A lone phenylalanine, carried on a loop, marked the binding site on Thioalkalivibrio barstar (barnase inhibitor), a surface otherwise made of helical, strand and loop residues of mixed polarity. Mutants of a 119-residue nanobody were ranked against this target, each being compared with the best sequence so far, called the working design. All structures were predictions, and every effect came from comparing computed interfaces rather than from experiment.

Target sequence: MPPPADPSTLPDWLAGPEPLLELPGGSDPAAVLDALRHGSLDAQHVDLVGVADKAMLLDRLHQALGFGAWFGFNWDALEEALFGPENRSGPERVLVVTGFEGFRERDPAAAEVFVDILRTVARTPGSGLRGAVLVH

Starting nanobody: EVQLVESGGGVVQPGGSLRLSCAASGFAISTFSMYWYRQAAGIERELIASIFATGVISYVDSVKGRFTISRDNSENTMYLQMNSLRAEDTGLYYCAAYRQSGFSSLRYWGQGTLVTVSS

Backbone model:
């Protein structure tokens, strides 16, 4: 039996504490988004296909997540933007990220920093970020 | 119909200058992030310059200080001013546009314009 590279790992991940889930190739991002939204999560798609470096990554996140004009194109600004407003109400957020493997191959240092920021924000109480699902 | 059309390529001596244009039709470039790529023979296409929808500009190290990306939203055209050209700058230059729209991504590519820097 192959390792857990199928969509059934999404329910186990939701029940657990881990901020990141990597789904294998062949998973349908639209189905992942729908499943998360049925679970009353605010699921947002981040498309990293073709992203070549840190600057492009930050632009894609700015577009996908609707950061304001204040957004500086740097890691500290990303961390701040992912936290959102203090005492927010509403469902927890999950990023559904496509194209991450290709981005990691092209700029592994930036990919590592991005993942570390996601973990940091998701593990911070009150952030409102449950984590991210990386759909390969 | 959506199109990106590059122009301004040609043959130039080392140290020379060229200005490339990327004229867009069927969409407004002001709402897109725009890019210049180049492709030398036998090599994968490489990103060289970006102008994001926000107006933020980024260059790869090999062109910093020599190339300037800009756009004119009223003419719906992006430009690449290339100065101090080197033989290594020879290749096919493409413009590209990207915008995420909801759950889908809009991606457009031009056909390319050839730049030859001959020694």
């Amino acid at each position: 039996m192959p390792p857990p590279a199928d969509p059934s790992t999404l329910p186990d991940w939701l029940a657990g504490p881990e901020p990141l889930l990597e789904l294998p190739g062949g998973s349908d991002p639209a189905a992942v988004l729908d499943a998360l939204r049925h679970g009353s999560l605010d699921a947002q798609h981040v498309d990293l296909v073709g992203v070549a470096d840190k600057a492009m990554l930050l632009d894609r996140l700015h577009q996908a997540l609707g950061f304001g004009a204040w957004f500086g194109f740097n890691w500290d600004a990303l961390e701040e933007a992912l936290f959102g407003p203090e005492n927010r109400s509403g469902p927890e957020r999950v990023l559904v990220v496509t194209g991450f493997e290709g981005f990691r191959e092209r700029d592994p240092a930036a990919a590592e920093v991005f993942v570390d920021i996601l973990r940091t924000v998701a593990r911070t109480p009150g952030s409102g970020l449950r984590g991210a699902v990386l759909v390969h | 119909e959506v199109q990106l059309v590059e122009s301004g390529g040609g043959v130039v001596q080392p140290g020379g200058s060229l200005r490339l244009s990327c004229a867009a039709s069927g969409f407004a470039i002001s709402t897109f992030s725009m890019y210049w790529y180049r492709q030398a023979a036998g090599i994968e296409r490489e990103l060289i310059a970006s102008i994001f929808a926000t107006g933020v500009i980024s260059y790869v190290d090999s062109v910093k200080g020599r190339f300037t990306i800009s756009r004119d939203n009223s003419e719906n055209t992006m430009y690449l001013q290339m100065n101090s050209l080197r033989a290594e700058d020879t290749g096919l230059y493409y413009c590209a546009a990207y915008r995420q729209s909801g759950f889908s991504s809009l991606r457009y590519w031009g056909q390319g314009t050839l730049v030859t820097v001959s020694s």

Residues were numbered sequentially along each chain, without an antibody numbering scheme. In the starting model, CDR1, CDR2 and framework residue L47 of the nanobody covered target A52, A55, M56, D59, Q63 and the loop phenylalanine, F73. CDR3 reached from target R60, Q63 and A64 to the strand bearing H45 and D47.

The first mutant carried F52S in CDR2, where the phenylalanine had rested against target A55, M56, D59 and F73. The result was a large predicted loss. No reliable complex could be modelled, probably because serine was too small and polar to cover the patch occupied by the ring.

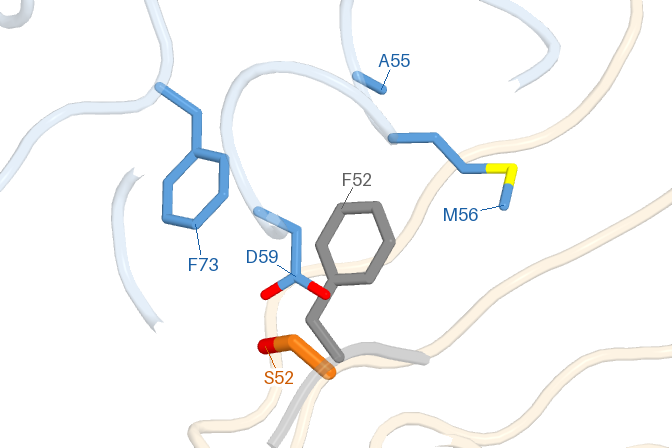
F52S overlaid on the earlier pose, with the old side chain in gray, the new one in orange and target A55, M56, D59 and F73 in blue. Only one of the repeated predictions is pictured each time, with dashes for its possible hydrogen bonds; the text counts only contacts that most of the models share.

S33K replaced a CDR1 serine that had hydrogen-bonded to target D59 and Q63. This mutant was expected to be a much weaker binder, and its placement on the target was uncertain. Although lysine can pair with aspartate, its long side chain may not have fitted where serine bonded at close range.

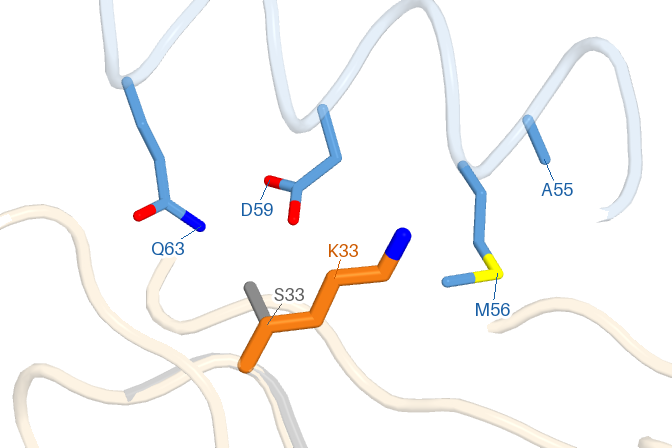
S33K superimposed on the earlier pose, beside target A55, M56, D59 and Q63.

In CDR3, Y98H altered a tyrosine lying against target R60 and Q63. A large predicted loss followed, with no dependable binding arrangement. The smaller, more polar imidazole presumably made a poorer cover for the aliphatic portions of those side chains.

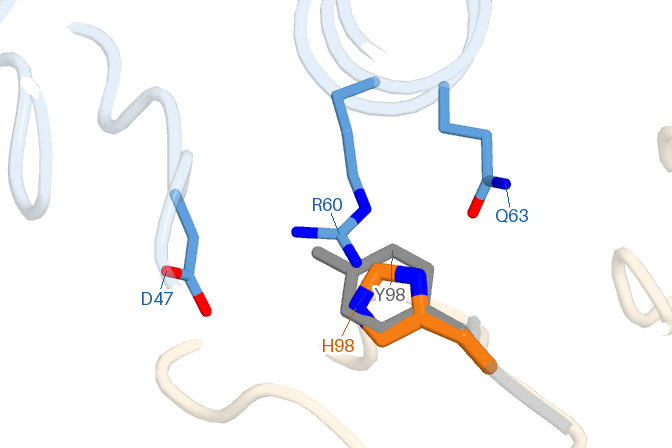
Y98H placed on the earlier pose, with target D47, R60 and Q63.

The CDR2 serine exchanged in S58V had only grazed target A55. The substitution gave a predicted gain, and the mutant became the working design. Valine packed against A55, suggesting that a compact nonpolar group suited the alanine methyl better than a hydroxyl did. Nanobody F103 also shifted its packing from target R37 to H45, which may have contributed.

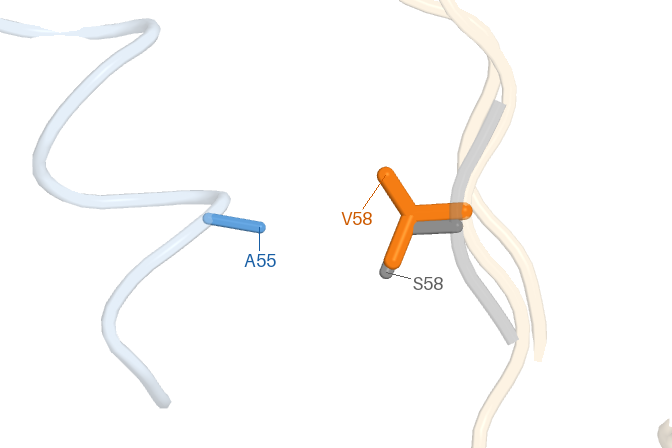
S58V next to target A55.

S33P and F52Y were introduced together, affecting the serine bonded to target D59 and Q63 and the ring seated on A55, D59 and F73. The pair was expected to bind much more weakly, and no trustworthy pose emerged. Proline removed a hydrogen-bonding group and constrained the backbone, while tyrosine added a hydroxyl to a packed ring; either could have been responsible.

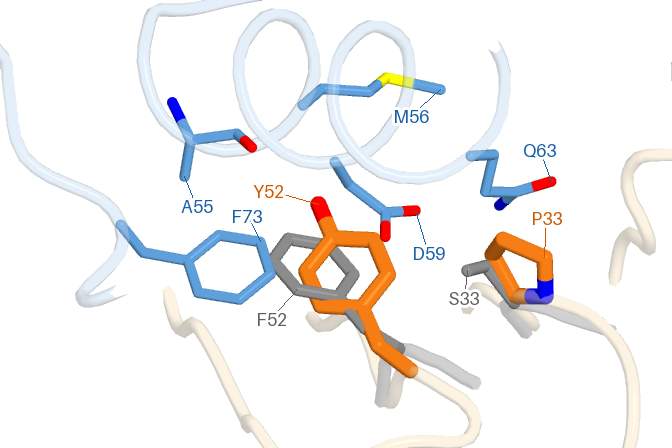
S33P and F52Y overlaid on the earlier pose, among target A55, M56, D59, Q63 and F73.

The next mutant combined Q100L and R107S in CDR3. In the working design, Q100 had hydrogen-bonded to the backbone of target H45 and D47 and contacted Q63 and A64, while R107 lay near the like-charged target R60. The predicted loss was large. Leucine kept the main-chain bond to Q63 and the packing on A64 but could not bond to the strand, serine made no stable contact, and nanobody F103 lost its hold on H45. Release of the strand apparently outweighed any relief of charge repulsion, although the two substitutions were not separated.

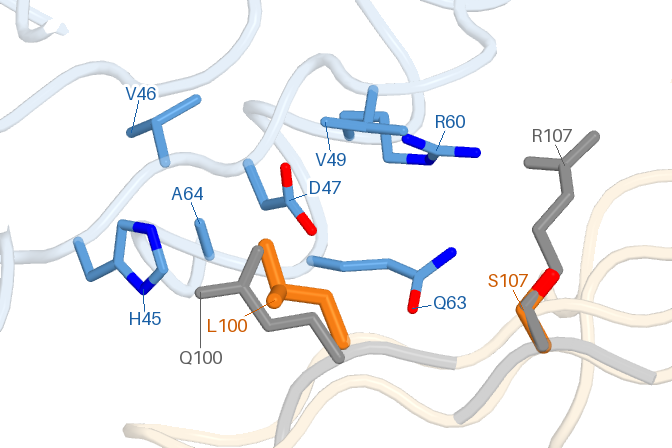
Q100L and R107S with target H45, V46, D47, V49, R60, Q63 and A64.

Y98F removed the hydroxyl from the ring that lay on target R60 and Q63. This mutant was expected to be a stronger binder and was carried forward. Phenylalanine preserved both contacts and also met target D47 in this model, although nanobody F103 lost its backbone hydrogen bond to H45. Taken with Y98H, the result suggested that the position favored a six-membered aromatic ring of low polarity.

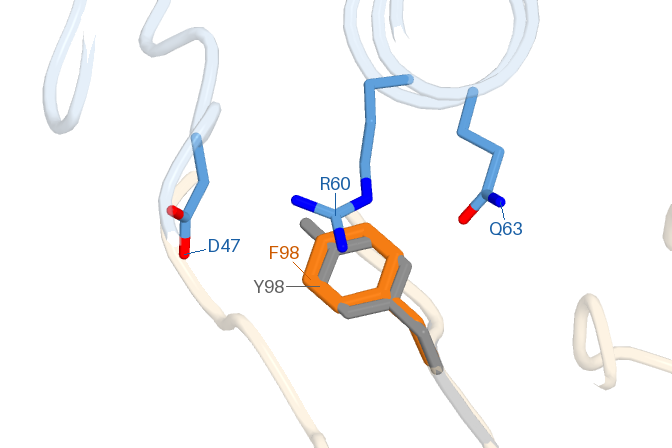
Y98F beside target D47, R60 and Q63.

S101I and S104I changed two CDR3 serines, neither of which had made steady contact with the target. Together they produced a predicted gain, and both entered the working design. The isoleucines made no steady contact either, so the interface did not explain the result, and neither could be credited alone.

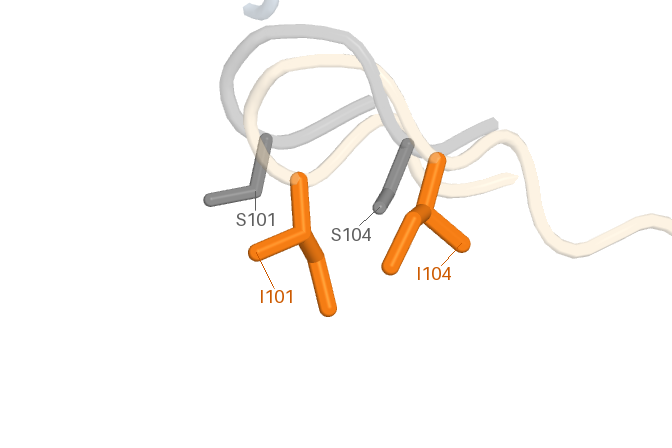
S101I and S104I, with no target residue near enough to be drawn.

In CDR1, Y35N replaced a tyrosine packed against target M56. A much weaker binder was predicted. Asparagine only brushed M56, and nanobody T54 lost contact with target F73. The short amide probably could not supply the broad surface that an aromatic ring offers methionine.

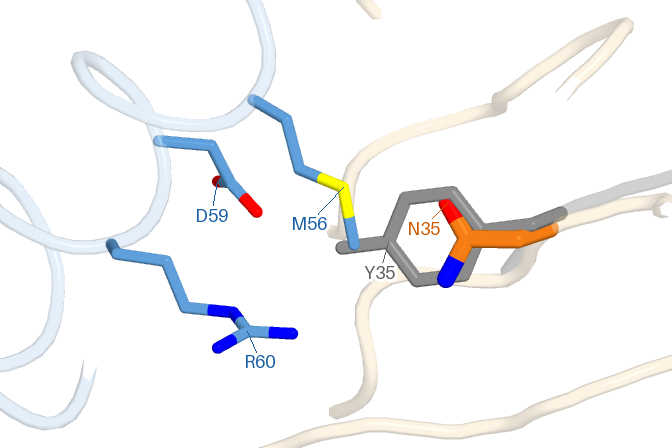
Y35N with target M56, D59 and R60.

F103M was paired with R107Y. The phenylalanine had lain against target L33 and H45; the arginine, still near R60, had formed a salt bridge with D47, packed against V49 and bonded to its backbone. The outcome was a predicted loss. Methionine retained only L33, while tyrosine kept both interactions with V49 but gave up the salt bridge. Reduced contact with H45, D47 or both was the likely cause.

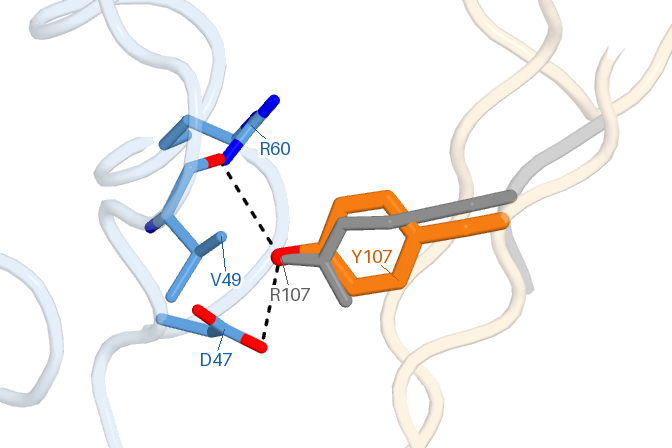
R107Y near target D47, V49 and R60.

F98R put a positive charge in place of the ring covering target R60 and Q63. It brought a large predicted loss, and the nanobody could not be positioned with confidence. Repulsion from R60 plausibly compounded the removal of aromatic packing.

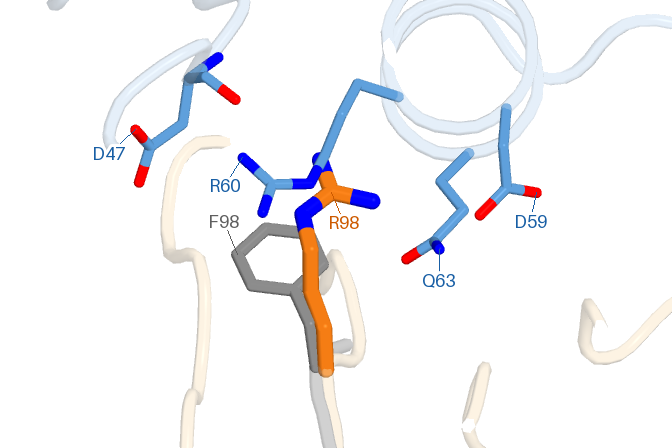
F98R superimposed on the earlier pose, with target D47, D59, R60 and Q63.

V58M and F98D together replaced the valine on target A55 and the phenylalanine on R60 and Q63. This mutant was expected to be a far weaker binder and yielded no reliable complex. Any attraction between aspartate and R60 seemed insufficient to make up for the missing ring, the longer side chain at nanobody position 58, or both.

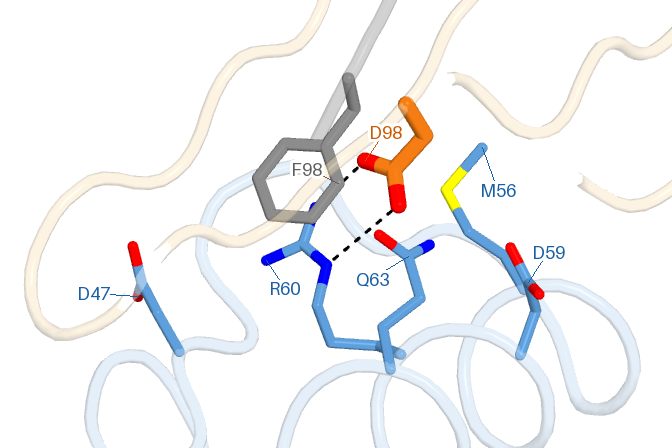
F98D among target D47, M56, D59, R60 and Q63.

With F52H, an imidazole took the place of the phenyl ring that contacted target A55, D59 and F73. The predicted loss was large, and the binding geometry was left unresolved. Considered alongside F52S, this suggested that the patch needed hydrophobic bulk, which a smaller polar ring did not provide.

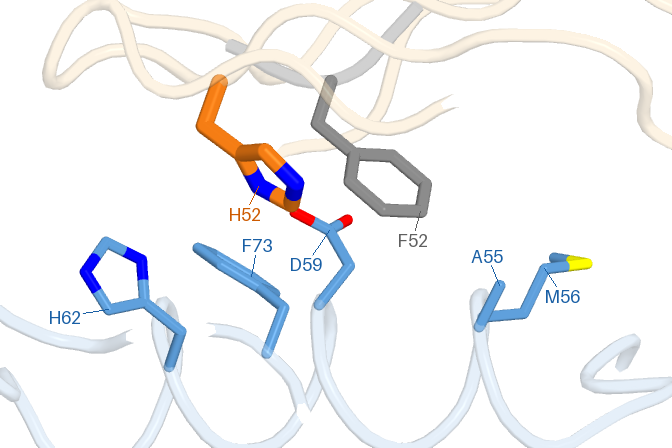
F52H with target A55, M56, D59, H62 and F73.

Y35I and V58L altered the residues resting on target M56 and A55, respectively. Much weaker binding was expected, and no convincing pose was obtained. Both replacements were hydrophobic, so shape probably mattered. Removal of the tyrosine ring might have sufficed, as in Y35N, leaving the effect of leucine unknown.

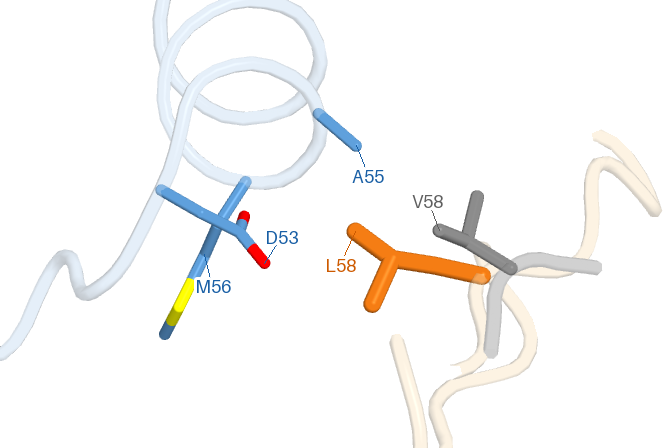
V58L placed on the earlier pose, beside target D53, A55 and M56.

F98I substituted a branched aliphatic side chain for the ring on target R60 and Q63. This gave a large predicted loss, without a well-defined complex. Hydrophobicity alone therefore appeared inadequate, consistent with a need for the broad, flat face shared by phenylalanine and tyrosine.

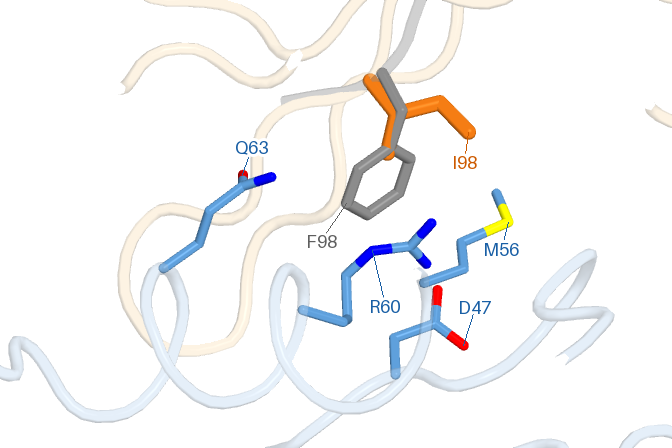
F98I with target D47, M56, R60 and Q63.

I101V was combined with R107L. The isoleucine had no steady partner, whereas the arginine had engaged target D47 and V49 close to R60. The mutant was expected to be a much weaker binder. Valine likewise made no steady contact, and leucine lost the salt bridge and scarcely reached V49. Nanobody Y37 gained a hydrogen bond to the backbone of target G50, and S105 packed against target D47, but these did not compensate. Loss of the arginine was the likelier cause, though it was not tested alone.

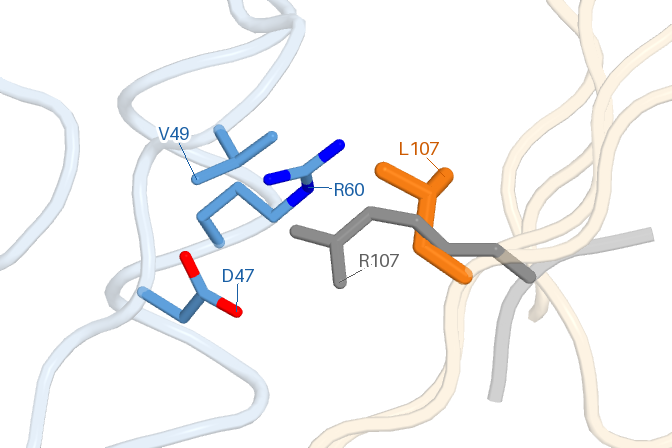
R107L near target D47, V49 and R60.

The best design overall carried S58V, Y98F, S101I and S104I. It had a confidently modelled interface and was expected to be a much stronger binder than the starting nanobody.

Final sequence: EVQLVESGGGVVQPGGSLRLSCAASGFAISTFSMYWYRQAAGIERELIASIFATGVIVYVDSVKGRFTISRDNSENTMYLQMNSLRAEDTGLYYCAAFRQIGFISLRYWGQGTLVTVSS

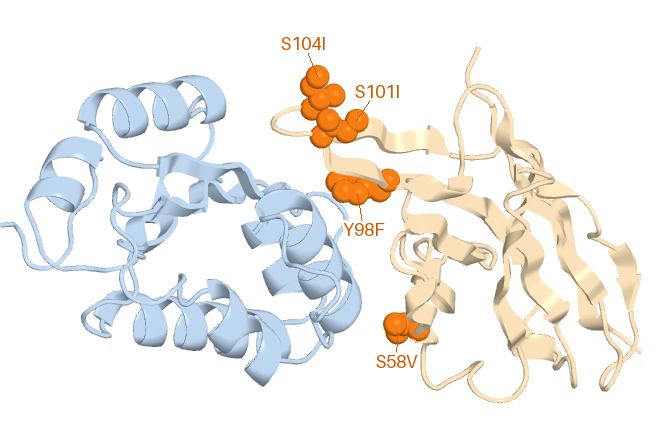
The whole final complex, with the target in pale blue, the nanobody in pale orange and the side chains that differ from the start as orange spheres.

Overall, the predictions favored a binder that laid aromatic rings along the target's helical surface: F52 on target A55, D59 and the neighboring F73, Y35 on M56, and F98 on R60 and Q63. Beside these rings they favored small residues, with serine at binder position 33 bonding to target D59 and Q63 and valine at position 58 covering A55. The target strand was best served by Q100 bonding to its backbone, F103 lying on H45, and S105 and R107 engaging D47, although this evidence came from paired substitutions and S105 was never varied. Isoleucines at binder positions 101 and 104 were favored jointly, for reasons the contacts did not reveal. The predictions disfavored trading the rings for smaller, charged or aliphatic side chains, placing a long residue such as lysine at position 33, and stripping CDR3 of the polar groups that held the strand.